The target is the ribonuclease P protein component from Mesonia: MKKTLGKDQRLKSKTAIKALFENGETQKKFPLRMVYKPAFKKDQEAPKIMVSVPKRNFKLAVDRNRIKRQIREAYRLQKDQVKLHKNYNILFIFLGNRKQTSTTISKAMQQLLIEFNKKV

The starting binder is a nanobody, numbered sequentially along its chain: QVQLVESGGGLVQTGDSLRLSCAASGRGVSKLFMGWFRQAPGKERELVAIITPDDEDKYYADFAKGRFTISRDNAKNMLYLRMSSLKPEDTAVYYCAANPLNAIHDSGSLKIYWGQGTQVTVSS

In silico complex, binder last:
């Protein structure tokens, strides 16, 4: 089975972004923060996600894009190993000020997804 | 603690352009999730635009697309909203907002910060 993050799993809704911005629930496992809110649209096939790496810590776009890929890869590989509630919009934020290994990011992702499933 | 101070509002005519500014200060203020909201008399506050901490993604309300541009100068801790082709229905108090979702040192509940607002009035 192909583990992908296509357009249908990318968060684009203005209303959903507003809700995350105003009232998103948060969890933190360094170097990641997970922000989430129930989706307005109840029949999503999978959670919709967005990834952010702040410029303040990484001025080069190539470094930010590498970190974004590490986070997306960790999510992509783990989303099918846990039963995620599909009616959520999720934002992952990189908190670190240094590059991190894919192993470190993957461990944080695992803990975040497990904790998310316990709370929702 | 984050403080936000808006400026640049005023009375303008239909078709004019105006640039709003928001000075942000406080711990961890640079490169937050930030946005502009507006509230017309008797209406609820509504989203105008949001900018992400990496400046790569910007989200606009439908009424703002093509007319308004959100931008940020991280060196000066300034958020901007350039508004063009202004219409009377754009008359509102405009608020700057910041959410420190990307703050490293804040592990508890996070709260959005609001400015006091700046009045924009667009006459016919």

All structures and outcomes below are computed predictions, and none has been checked by measurement.

With A103Q in the binder's CDR3, the complex was predicted to be about as stable as before. Alanine and glutamine both hydrogen-bonded to target R33 through their backbone, which probably explains why the side chain mattered so little. The starting design remained the baseline.

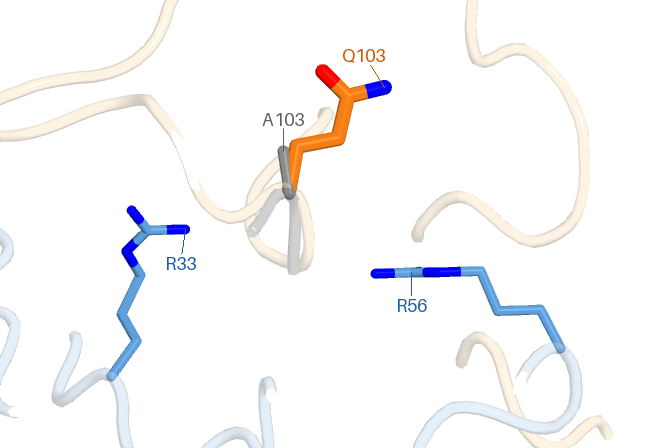
A103Q near target R33 and R56, with the old side chain in gray, the new one in orange and target residues in blue. Dashes in these pictures mark polar contacts in a single prediction; the text goes by what most predictions agree on, which may be fewer bonds.

Predicted affinity declined from the baseline with F33S in CDR1. The phenylalanine had rested against target F21, L91 and I93, while the serine variant could not be placed reliably. A small hydroxyl side chain is presumably a poor cover for that hydrophobic patch.

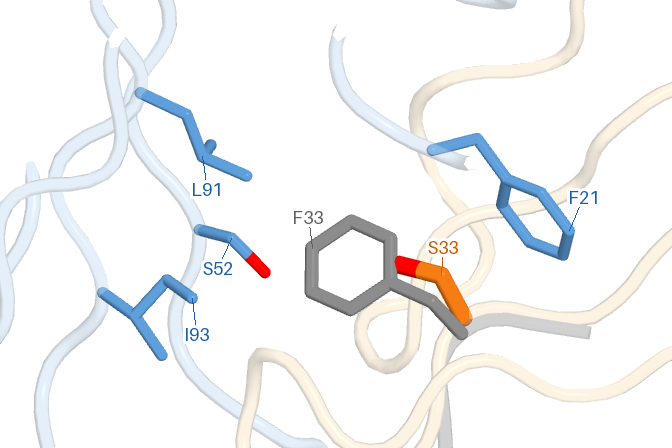
F33S with target F21, S52, L91 and I93.

Per the model, E56Q in CDR2 probably left affinity about where it was. The glutamate had formed salt bridges with target R64 and K68, whereas glutamine only brushed those residues, A61 and N65. Exposed salt bridges often gain little over contact with water, which may be why losing them was tolerated. The baseline kept E56.

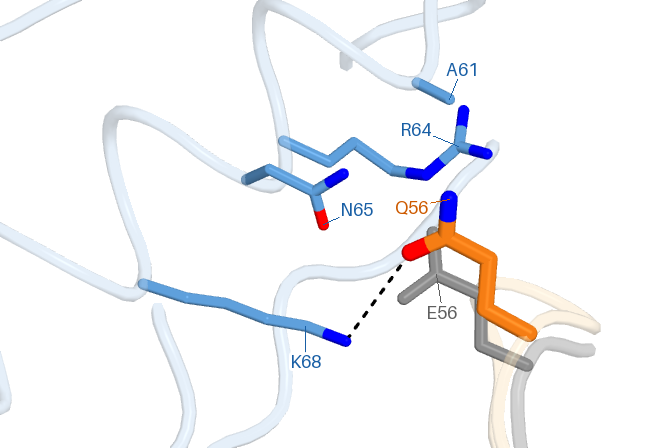
E56Q beside target A61, R64, N65 and K68.

Introduced into CDR3, D106S improved predicted binding. The aspartate had grazed target K28 and R33, and serine found no lasting partner. Elsewhere, binder S30 met target R56, and binder K31 left R56 to lie against target L95 and hydrogen-bond to its backbone. Binder F33 lost target I93, and binder D55 lost its salt bridge with target K55. The gain may reflect this resettling, since the local contacts do not explain it. D106S was carried into the new baseline.

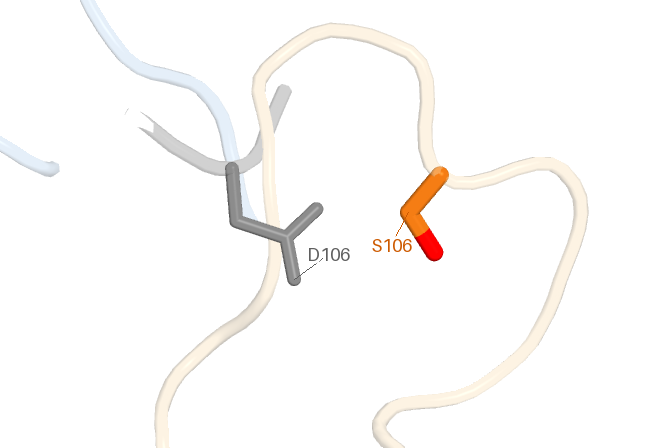
D106S, with the old binder laid onto the new pose and no target residue near enough to draw.

In the modelled complex, F33H was a strongly affinity-reducing change. In this baseline, binder F33 lay against target L20, F21 and L91, and histidine left the pose uncertain. Histidine keeps a flat ring but is smaller and much more polar, so a ring alone apparently did not satisfy this patch.

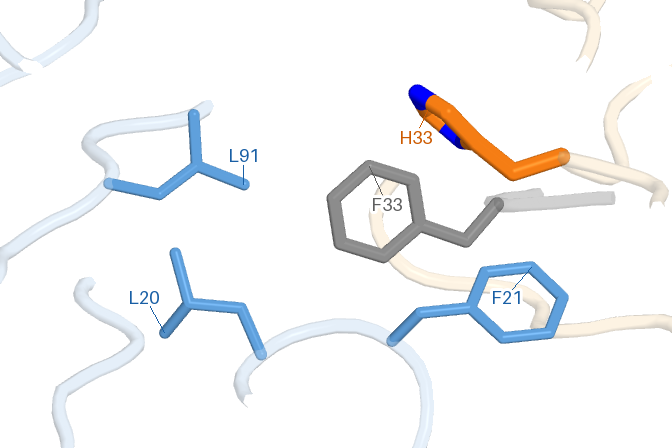
F33H with target L20, F21 and L91.

When the binder carried D55W in CDR2, its expected affinity fell. The aspartate had only skimmed target K55, and the tryptophan variant gave no dependable structure. A bulky, uncharged ring may suit this basic area or the binder's loop less well, but the slight original contact does not settle the cause.

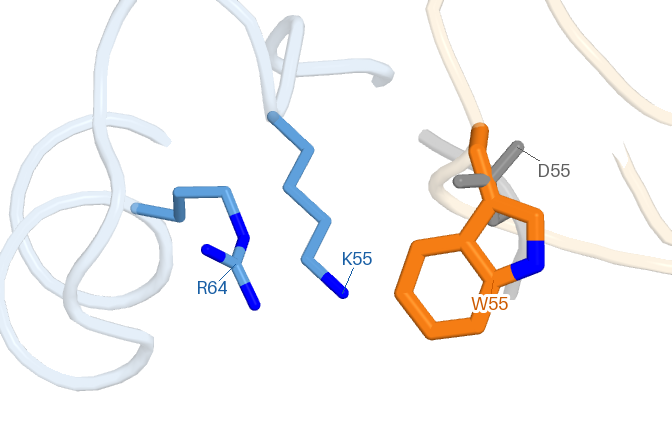
D55W near target K55 and R64.

Once the binder acquired A97Y, the complex was predicted to be far less stable. This alanine at the base of CDR3 had sat directly against target F21. No trustworthy pose emerged with tyrosine, and the likely reason is that a space fitting a methyl group could not hold a phenol ring as well as the target's own ring.

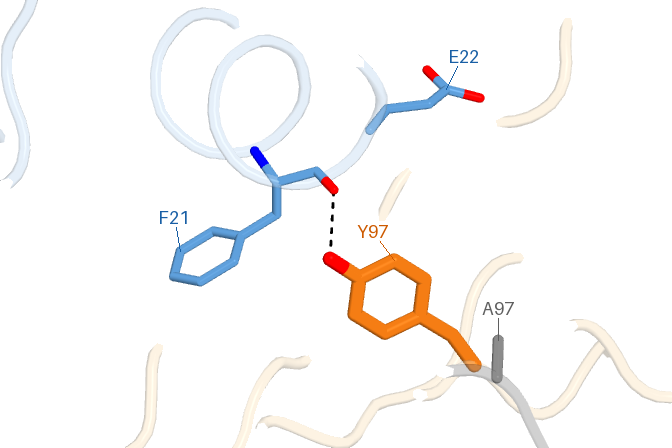
A97Y next to target F21 and E22.

Computed affinity showed no real departure from the baseline with I104V in CDR3. Isoleucine had made only glancing contact with target K28, and valine made none consistently. A hydrogen bond from the backbone of binder N74 to target R56 also disappeared. Neither contact seemed to contribute much, and the change was not kept.

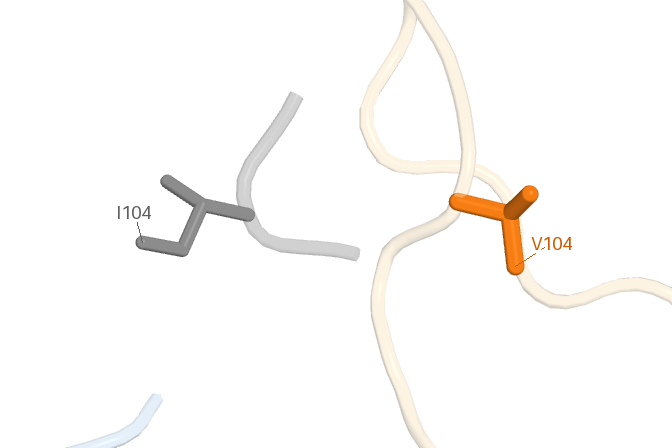
I104V, with the old binder overlaid on the new pose and no target residue within drawing range.

According to the model, D55G probably lowered affinity by a large margin. The aspartate's light touch on target K55 gave way to a complex that could not be modelled with confidence. Since both tryptophan and glycine did worse, bulk alone was not the explanation. Aspartate may supply a useful negative charge or help shape CDR2, with glycine also loosening the loop.

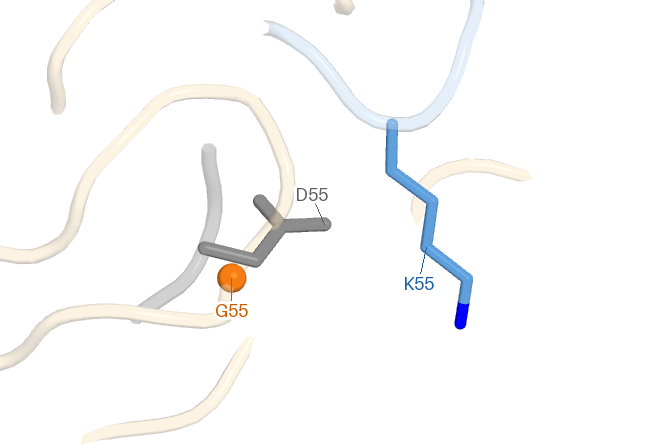
D55G beside target K55.

Placed in CDR1, F33M was a setback for predicted binding. Phenylalanine had covered target L20, F21 and L91, and the methionine variant had no well-defined pose. Methionine is hydrophobic but flexible. Taken with serine and histidine, this suggested that the site favors a side chain that is large, rigid and nonpolar all at once.

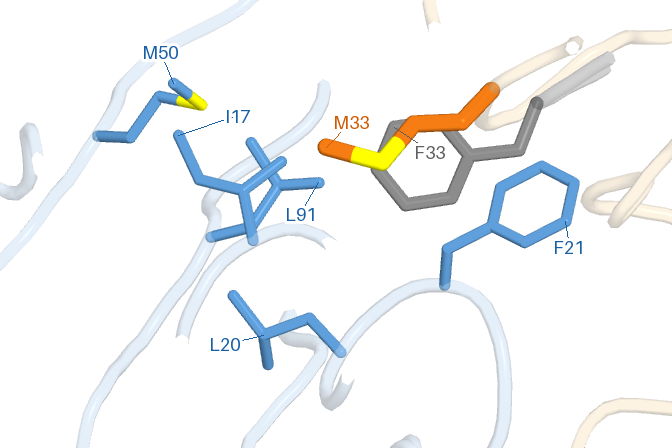
F33M among target I17, L20, F21, M50 and L91.

For the modelled complex, Y59F in CDR2 was a strongly affinity-enhancing change. Tyrosine had leaned on target K14, while phenylalanine reached K12, S13, K14, I17 and M50. New backbone hydrogen bonds joined binder P53 to target K55 and binder L110 to target G24, and binder S109 hydrogen-bonded to target E25. Removing the hydroxyl plausibly let the ring settle against nonpolar surface without burying a polar group. The baseline became D106S/Y59F.

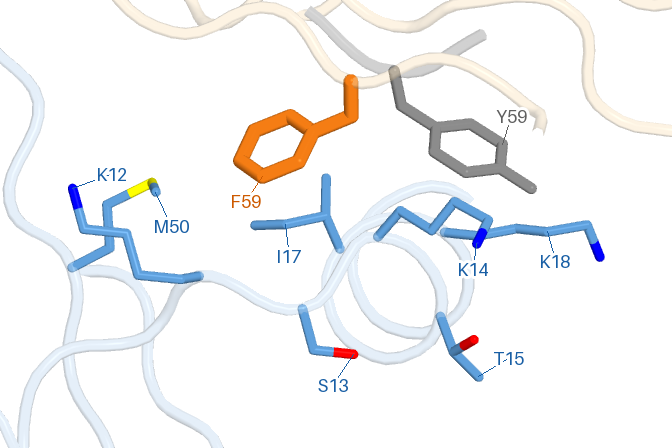
Y59F with target K12, S13, K14, T15, I17, K18 and M50.

When the binder carried L110Q in CDR3, its predicted affinity dropped. Leucine had lain against target T26 and V35, with a backbone hydrogen bond to G24. Glutamine still touched T26 and bonded to the G24 backbone but lost V35, which binder L101 picked up. Hydrogen bonds from binder G108 to target T26 and binder S109 to target E25 also went. A hydrophobic side chain here probably helps hold the loop along the target's strand.

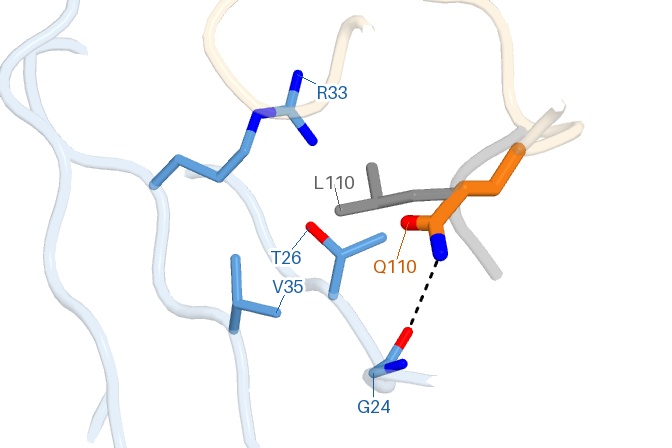
L110Q near target G24, T26, R33 and V35.

With N102Y in CDR3, the complex was expected to be much less stable. Asparagine had scarcely reached target R33, whereas tyrosine packed against target P54 and I93, and the backbone of binder G108 gained a hydrogen bond to target T26. These added contacts do not explain the loss. One possibility is that accommodating the ring strained the loop.

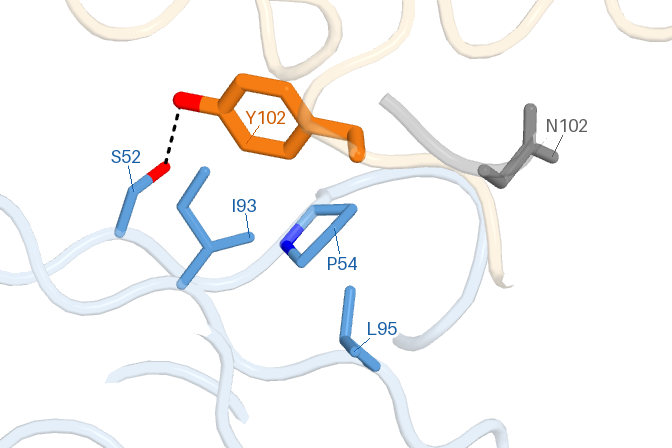
N102Y with target S52, P54, I93 and L95, the old binder laid onto the new pose.

Predicted affinity declined steeply from the baseline with N99F in CDR3. The asparagine had both touched target F21 and hydrogen-bonded to its backbone, and the variant yielded no convincing pose. A phenylalanine side chain cannot make that bond, and it may have crowded a target residue already surrounded by the binder.

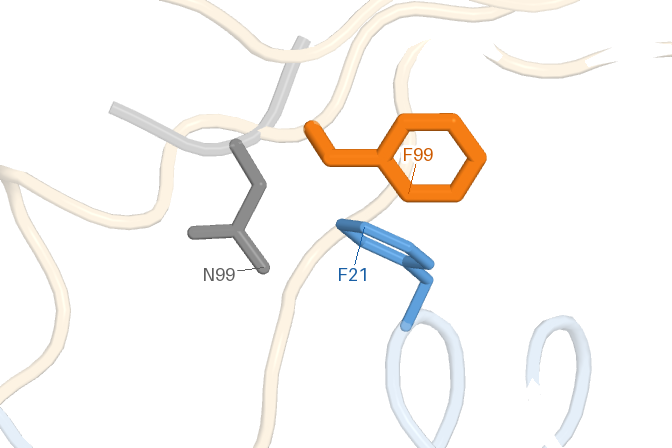
N99F beside target F21.

Per the model, F59I probably lowered affinity. Isoleucine kept target K14 and I17 but gave up the ring's contacts with K12, S13 and M50. Binder F33 also lost target L91, binder I50 lost target I17, and the backbone bond from binder P53 to target K55 broke. Hydrophobicity alone seemed insufficient, as the branched side chain covered less of the surface than the phenyl ring. F59 stayed.

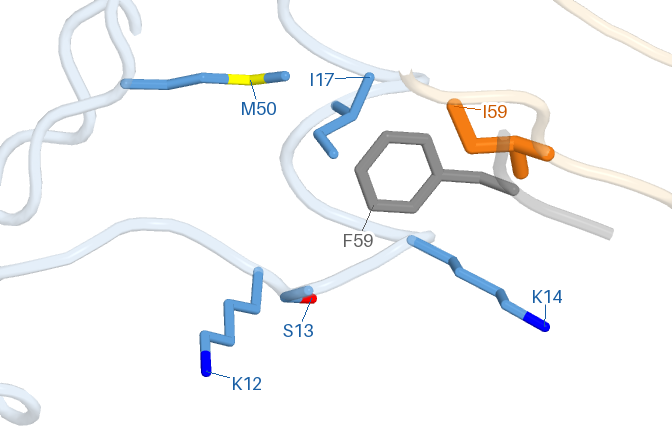
F59I with target K12, S13, K14, I17 and M50.

Introduced into CDR3, S109K was an improvement for predicted binding. Serine's hydrogen bond to target E25 was replaced by lysine lying against E25, though also near the like charge of target K37. Binder S30 and K31 gained hydrogen bonds to target R56 and N97 respectively, and binder L47 met target K14. Binder K65 no longer sat near that same positively charged K14, while binder F33 lost target I17 and binder P53 lost its backbone bond to target K55. Attraction to E25 may have outweighed the repulsion, though the distant shifts could also have contributed. The baseline became D106S/Y59F/S109K.

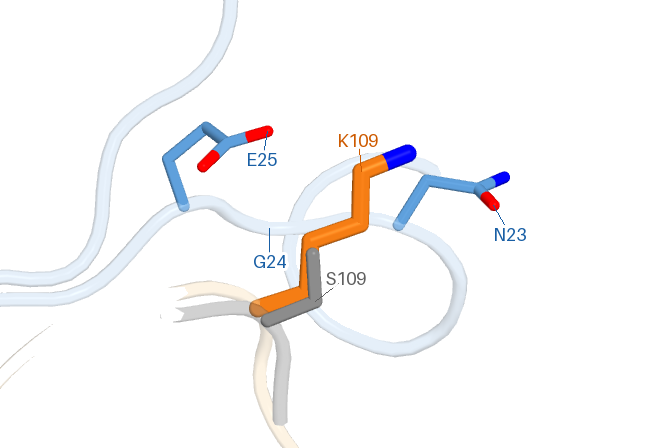
S109K beside target N23, G24 and E25.

In the computed complex, N102W was a sharply affinity-reducing change. Asparagine had been in marginal contact with target L95, and tryptophan merely grazed target R33. Binder V29 and S30 lost their backbone hydrogen bonds to target R56, and binder K31 lost target P54, although binder F33, P53 and N99 gained contacts with target I17, K55 and F21 respectively. Together with tyrosine, this suggested that the loop has trouble housing a large aromatic group here.

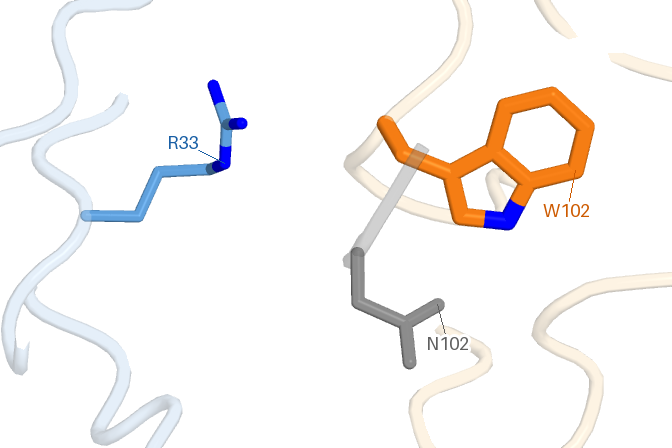
N102W near target R33, with the old binder superimposed on the new pose.

When the binder carried H105E in CDR3, its predicted affinity held roughly steady. Both residues hydrogen-bonded to target R33 through their backbone, so the side chain probably mattered little. Binder N99 lost its hydrogen bond to target F21 and binder S107 lost contact with target Q27, with no evident net cost. The baseline kept H105.

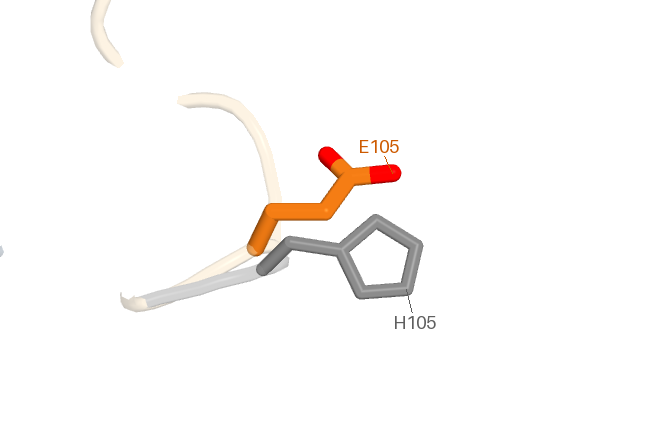
H105E, with no target residue close enough to be drawn.

The best design overall was Y59F/D106S/S109K, predicted to bind far better than the start: QVQLVESGGGLVQTGDSLRLSCAASGRGVSKLFMGWFRQAPGKERELVAIITPDDEDKFYADFAKGRFTISRDNAKNMLYLRMSSLKPEDTAVYYCAANPLNAIHSSGKLKIYWGQGTQVTVSS

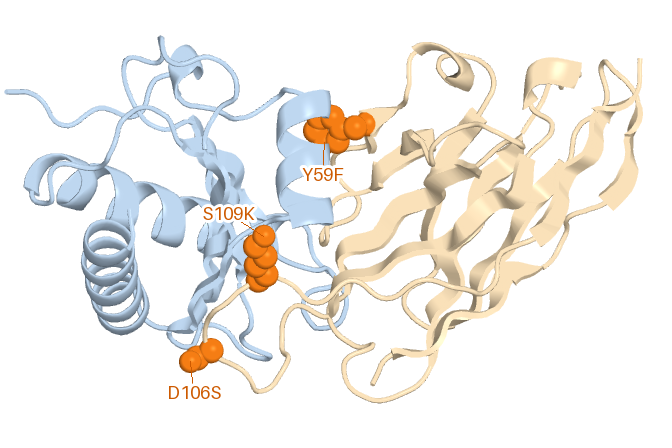
The whole final complex, with the target in pale blue, the binder in pale orange and side chains that differ from the start as orange spheres.

The predictions favor a binder that fits closely around target F21 and its hydrophobic neighbors. On the binder, that means phenylalanine at 33, a small alanine at 97 and a hydrogen-bonding asparagine at 99, supported by F37, I50 and I112, which were not varied. A second phenylalanine at 59 covers the target surface around K14, I17 and M50 better than tyrosine or isoleucine. Where CDR3 runs along target G24 to K28, the predictions prefer hydrophobic leucine at binder position 110, lysine over serine at 109 and serine over aspartate at 106.

They also favor keeping binder D55 and N102, even though both make little contact. Binder positions 56, 103, 104 and 105 each tolerated the one substitution tried, without a predicted gain. The changes to avoid are large aromatics at 55, 97, 99 or 102, glycine at 55, polar or flexible replacements at 33, and a polar glutamine at 110.